# Mutating a minibinder against an HNH domain protein

An arginine, presented on a loop among histidines, prolines and leucines, stood out at this binding site. The target was an HNH domain-containing protein from Pseudomonadota, possibly just one domain of it, and the binder was a 63-residue design with three helices.

Target: MPTAIQRHRHQAFQTQSQRCFYCGAPMWETDPSKFAAHFRLSIAEAGHFRCTAEHLVARKDGGKNIGANISAACLFCNRTRHRAANALPSEQFQKKVRQRLKQGKWHPPHILLALHMGISNRPSEE

Starting binder: MSDKALKQFYKENPIIEKAFKTAEEIFEIAEKAGIKLSKKEATEIFKAALKKHRILDKLKEKR

Backbone model:
């Protein structure tokens, strides 16, 4: 049975049209296989876009496990936010991500190219 | 589904979209010449296209 957090993540995922709260990239929830095949990514590369539950207000700061406080964020953005000892507040982090993304400086270029190649159905590599 | 999400992603990020279109032109030229680009080479071309369009965008802001 899914946990309350998993239900809230899934609801956020649907409400957000399957897009990451921070970077807006498409995500997958449970099985990377179709995502990886569609975008011609390795399973490891597709892992960047795994949908995770993100507390907008961290639990240590009083954040609750309620739908209003849980967004869906890709693993790459979630991991990057929490790598720092003092993670930025959610809204500040979102602004940082979107600013860097507008310059093409957020996701690794090879992954970003693979996402785009999936739309064009362009055969990839060697 | 994920195609709709990805299309919206590019609509919100025109530098990325422009960079891909630039790189795609080069990929097409290579294909017609019978040159097979490695994944690494294609990535480097796309990286260069991103840099080009970042510079062009800055120039538009200055007029």
């Amino acid at each position: 049975m899914p946990t309350a957090i998993q239900r809230h993540r899934h609801q956020a995922f649907q409400t957000q049209s399957q897009r990451c709260f921070y970077c807006g990239a498409p995500m997958w929830e449970t099985d990377p296989s179709k995502f990886a095949a569609h975008f011609r990514l390795s399973i490891a590369e597709a892992g960047h876009f795994r949908c995770t539950a993100e507390h907008l207000v961290a639990r240590k700061d009083g954040g609750k496990n309620i739908g209003a406080n849980i967004s869906a964020a890709c693993l790459f953005c979630n991991r990057t936010r929490h790598r720092a000892a003092n993670a930025l507040p959610s809204e500040q982090f979102q602004k940082k991500v979107r600013q860097r993304l507008k310059q093409g400086k957020w996701h690794p270029p090879h992954i970003l190219l693979a996402l785009h190649m999936g739309i064009s159905n362009r055969p990839s590599e060697e | 589904m994920s195609d709709k999400a990805l299309k919206q992603f590019y609509k919100e990020n025109p530098i990325i979209e422009k960079a891909f279109k630039t790189a795609e032109e080069i990929f097409e030229i290579a294909e017609k010449a019978g040159i097979k680009l490695s994944k690494k080479e294609a990535t480097e071309i796309f990286k260069a296209a991103l840099k080009k369009h970042r510079i062009l965008d800055k120039l538009k802001e200055k007029r």

Every structure and binding outcome here is a computer model's prediction, with nothing measured. Each mutant was compared with the working design, the best one up to that point, and all mutations were in the binder.

## L50->R

L50, on helix 3, only grazed target G104. With arginine there, the binder was predicted to bind far worse. No reliable pose emerged, and so slight a contact does not explain the loss, though a positive charge may have suited the nearby target lysines poorly.

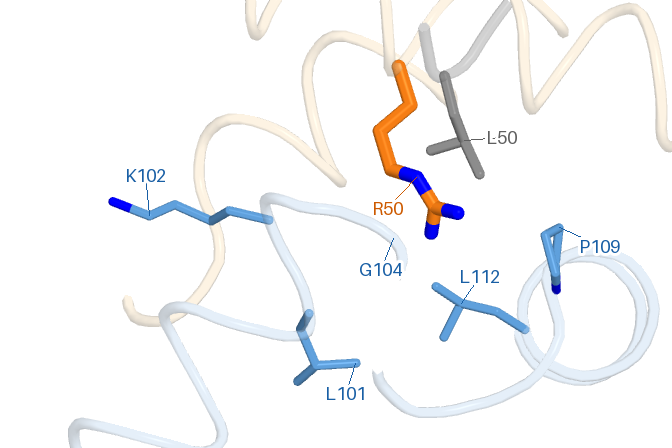
L50->R near target L101, K102, G104, P109 and L112, with the old side chain gray, the new one orange and target residues blue. These views use one predicted model apiece and draw its polar contacts as dashes; only those that persist from model to model count as bonds in the text.

## T43->V

T43, also on helix 3, rested against target P109 and H110. Valine brought a predicted gain and joined the working design. V43 kept only H110, while elsewhere contacts shifted: binder F9 reached target H107, binder E24 hydrogen-bonded to target H116, and a few others dropped away. Swapping a hydroxyl for a methyl may have let the binder settle differently.

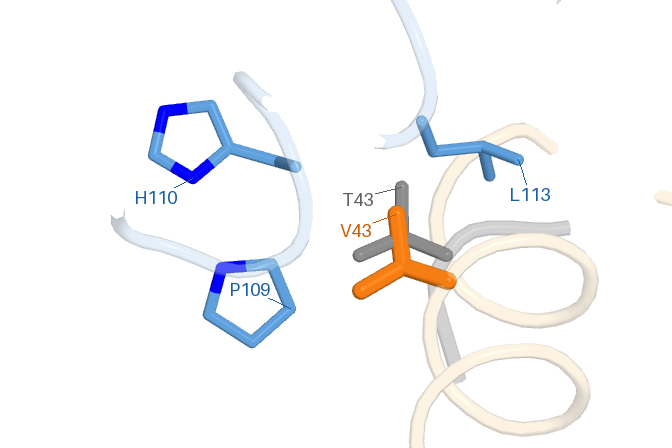
T43->V beside target P109, H110 and L113.

## F20->L and E24->D

On helix 2, F20 lay against target L112, L113 and H116, and E24 hydrogen-bonded to target H116 and S120. The double mutant was expected to be a stronger binder, so both mutations were carried forward.

L20 retained L113 and H116, and D24 kept the H116 hydrogen bond. Binder Y10 lost its hold on H116, and binder K39 its salt bridge to target E45. Smaller side chains perhaps fitted better around H116, but neither mutation can be credited alone.

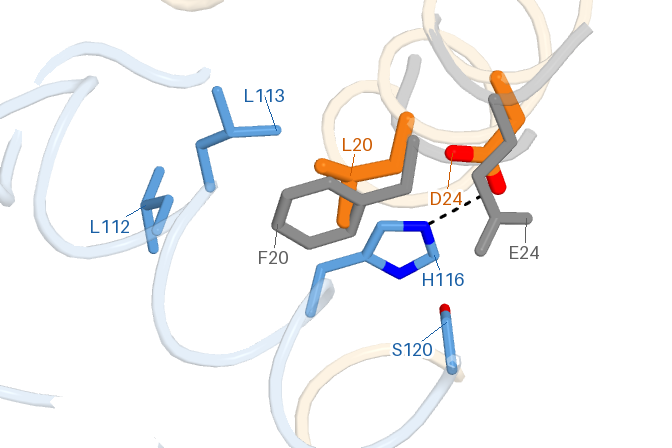
F20->L and E24->D with target L112, L113, H116 and S120.

## I15->Y

I15, early in helix 2, touched target Q103. Tyrosine was predicted to impair binding. The ring met target K102 instead, and binder I16 lost target G104, suggesting that the extra bulk disturbed the fit along this loop.

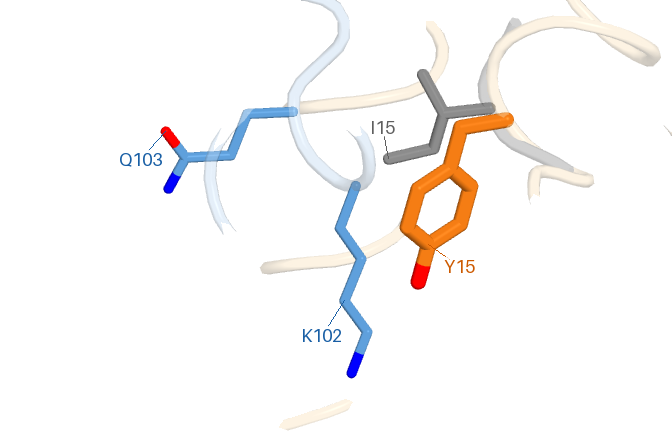
I15->Y next to target K102 and Q103.

## D3->M

D3, on helix 1, hydrogen-bonded to target H38. Methionine left predicted binding about the same, and D3 stayed. M3 leaned on target H38 and I119, so nonpolar contact may have offset the missing hydrogen bond.

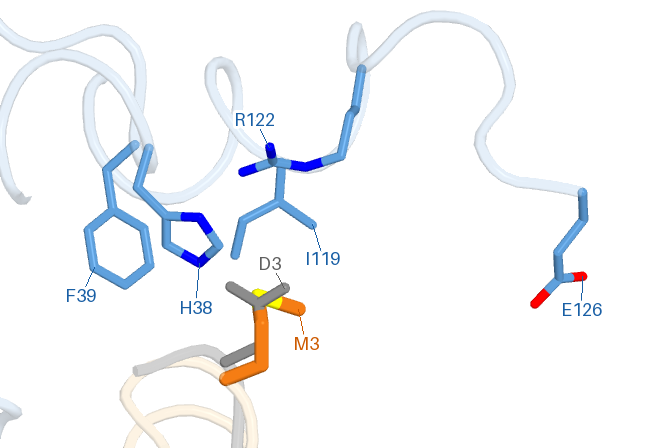
D3->M near target H38, F39 and I119.

## Y10->L and F46->N

Y10, on helix 1, by now only brushed target L115 and H116, whereas F46, on helix 3, covered target P109, L112 and L113. Changing both produced a large predicted loss. The mutant could not be placed with confidence. A polar asparagine facing that hydrophobic patch was a plausible cause, although the leucine could also have contributed.

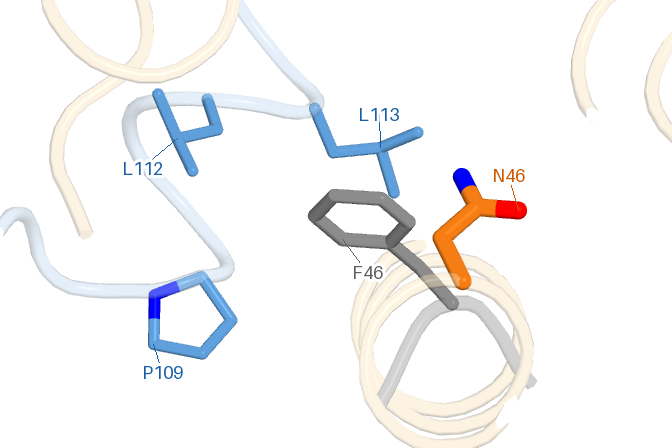
F46->N, laid onto the earlier design's pose, with target P109, L112 and L113.

## E12->I

E12, on helix 1, formed a salt bridge with the target's loop arginine, R19. The isoleucine mutant was expected to be a far weaker binder. It had no dependable pose to inspect, but isoleucine cannot pair with a charge, so the salt bridge had probably been an anchor.

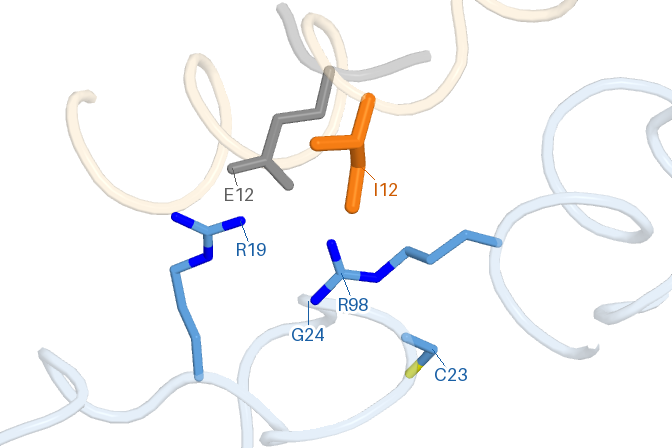
E12->I with target R19, C23, G24 and R98.

## D24->N and R54->Y

D24 hydrogen-bonded to target H116. R54, on helix 3, hydrogen-bonded to the backbone of target Q103 and lay against target K105 despite their like charges. Together the mutations were predicted to impair binding severely.

N24 scarcely reached H116, Y54 touched Q103 without the hydrogen bond, and binder I15 and I16 lost their contacts with that target loop. Losing both hydrogen bonds likely outweighed any relief from charge repulsion, though the two effects were not separated.

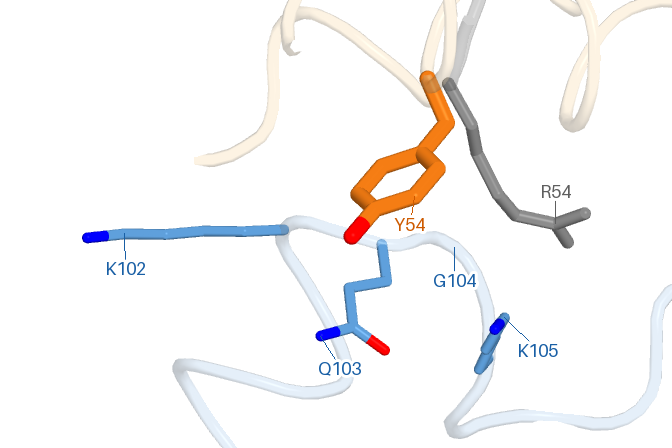
R54->Y beside target K102, Q103, G104 and K105.

## Y10->F

Y10 made only glancing contact with target L115 and H116. Phenylalanine was predicted to bind better, and this mutant became the working design. F10 settled against target H116 and I119, and binder M1 reached target F35, while binder S2 and A5 each gave up a contact. Without its hydroxyl, the ring probably sat more easily on this largely nonpolar surface.

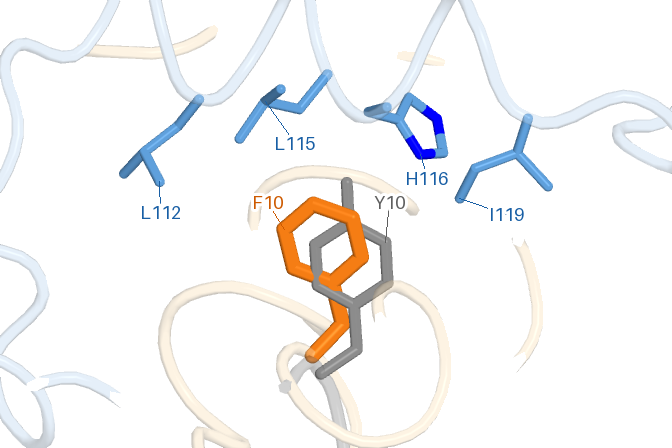
Y10->F with target L112, L115, H116 and I119.

## I16->H

I16, on helix 2, contacted target G104 and L112. Histidine gave a predicted loss. It kept both partners and added target L101, but binder F10 lost target I119. A polar ring may have been a poorer match for the two leucines, even though it touched more of the target.

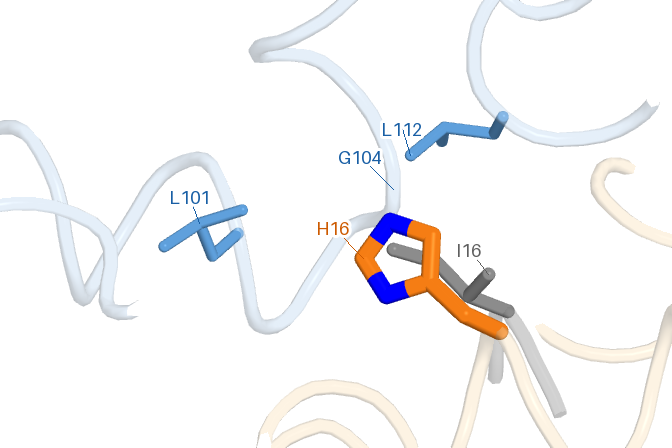
I16->H among target L101, G104 and L112.

## L6->F and E61->D

L6, on helix 1, nestled among target P26, F39, L115 and I119, while E61, on helix 3, skimmed target K102. Predicted binding hardly moved, and neither mutation was kept.

F6 added target F35 and F49 but left I119, and D61 had no lasting contact. Binder A5 and Q8 came away from target R19, so gains around the larger ring may have been cancelled by losses nearby.

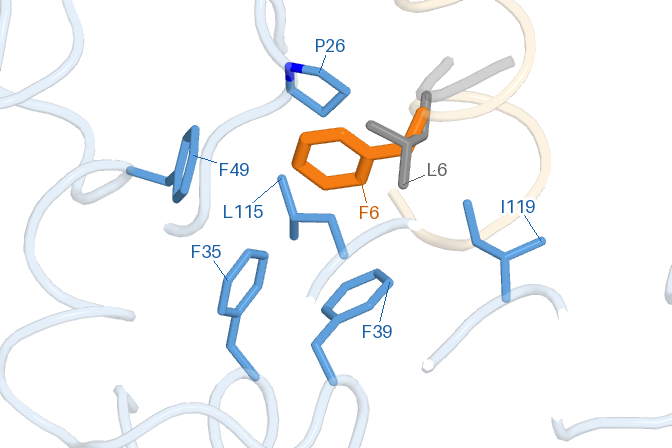
L6->F with target P26, F35, F39, F49, L115 and I119.

## I15->Y again

I15 still rested on target Q103 in the working design, which now carried F10. Once more, the tyrosine mutant was predicted to bind worse. This time the ring spanned target K102, Q103 and G104, while binder D3 lost its hydrogen bond to target H38. In both backgrounds, accommodating tyrosine seemed to cost a contact elsewhere.

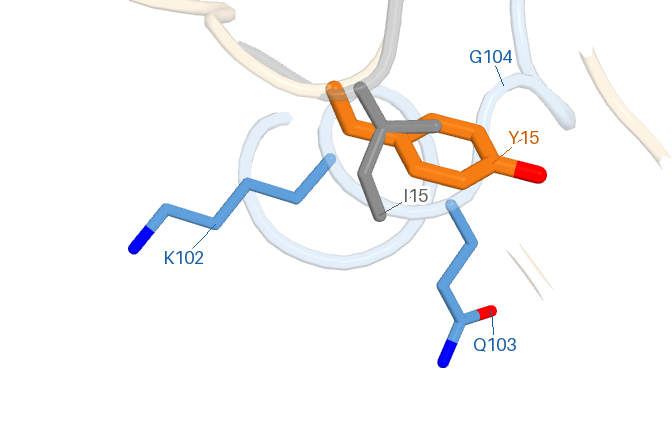
I15->Y beside target K102, Q103 and G104.

## N13->F and D24->E

N13, in the loop after helix 1, touched target L101, and D24 hydrogen-bonded to target H116. This mutant was expected to be a weaker binder.

F13 reached target R98, L101 and K102, E24 kept the hydrogen bond, and binder E12 gained a salt bridge to R98. These contacts do not explain the loss. The binder's loop may have preferred asparagine, or the longer acid may have fitted less well.

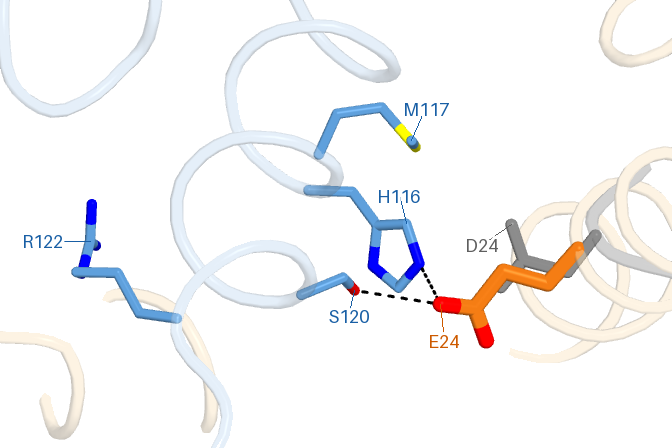
D24->E near target H116, M117, S120 and R122.

## F46->K

F46 lay across target P109, L112 and L113. Lysine in its place was predicted to bind far worse. No trustworthy pose was found, probably because a charged side chain could not replace a ring on that hydrophobic patch. The earlier mutant containing F46->N fitted the same reading.

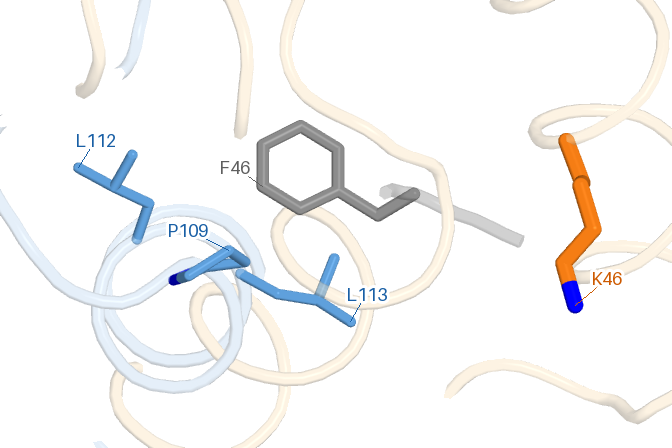
F46->K, laid onto the earlier design's pose, with target P109, L112 and L113.

## L6->A

L6 contacted target P26, F39, L115 and I119. Trimming it to alanine made little predicted difference, and leucine stayed. A6 kept all but L115, and binder A5 picked up P26. Taken with the phenylalanine mutant, this suggested a position tolerant of different nonpolar sizes.

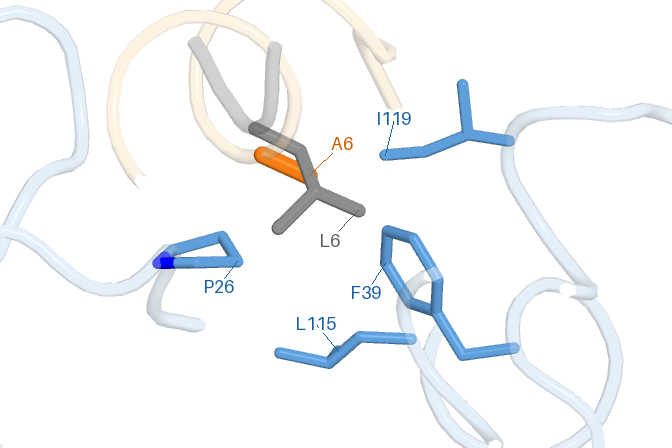
L6->A with target P26, F39, L115 and I119.

## Q8->L

Q8, on helix 1, lay alongside target R19. The leucine mutant was expected to bind about equally well and was not adopted. L8 hardly met the arginine, which implied that this contact mattered much less than the salt bridge from binder E12.

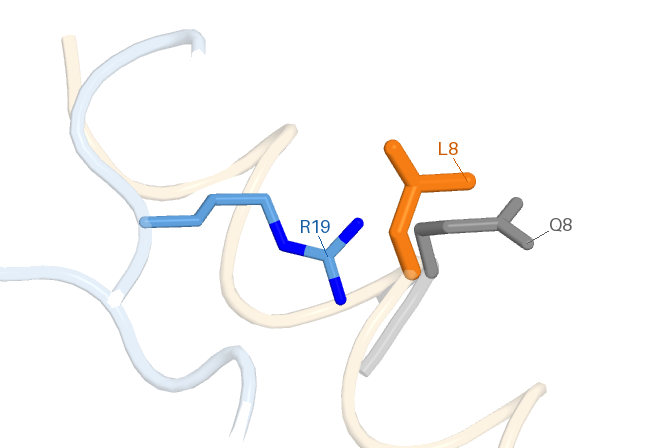
Q8->L next to target R19.

## The final design

The best design overall carried Y10->F, F20->L, E24->D and T43->V. It was predicted to bind far better than the start, with a confidently modelled interface.

Final binder: MSDKALKQFFKENPIIEKALKTADEIFEIAEKAGIKLSKKEAVEIFKAALKKHRILDKLKEKR

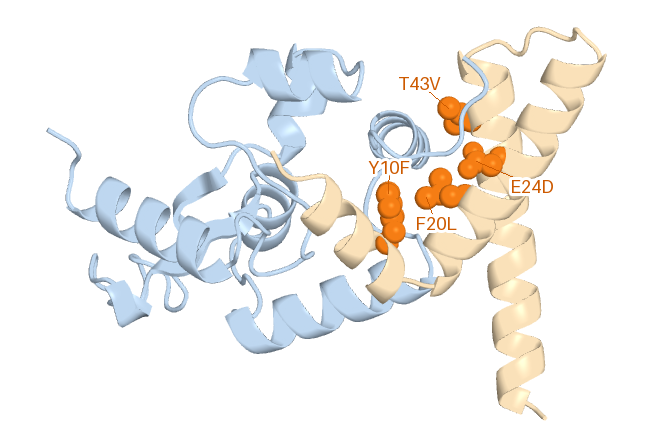
The whole final complex, with the target pale blue, the binder pale orange and side chains that differ from the start as orange spheres.

## What this target wanted

The predictions favored a hydrophobic center held by a few polar contacts. The clearest requirements were an acid at binder position 12, facing target R19, and a hydrophobic residue such as phenylalanine at 46, covering target P109, L112 and L113. Phenylalanine was preferred to tyrosine at binder position 10, and valine to threonine at 43. Binder L20 and D24 suited the surface around target H116, and binder R54 supplied hydrogen bonds to the backbone of target Q103 and G104, but these three positions were tested only in double mutants.

The changes to avoid, by these predictions, were a positive charge at binder position 46 or 50, isoleucine at 12, tyrosine at 15 and histidine at 16. Binder positions 3, 6 and 8 tolerated the substitutions tried. Touching more of the target was not enough for a predicted gain, and the favored mutations were all conservative swaps to side chains of similar or smaller size.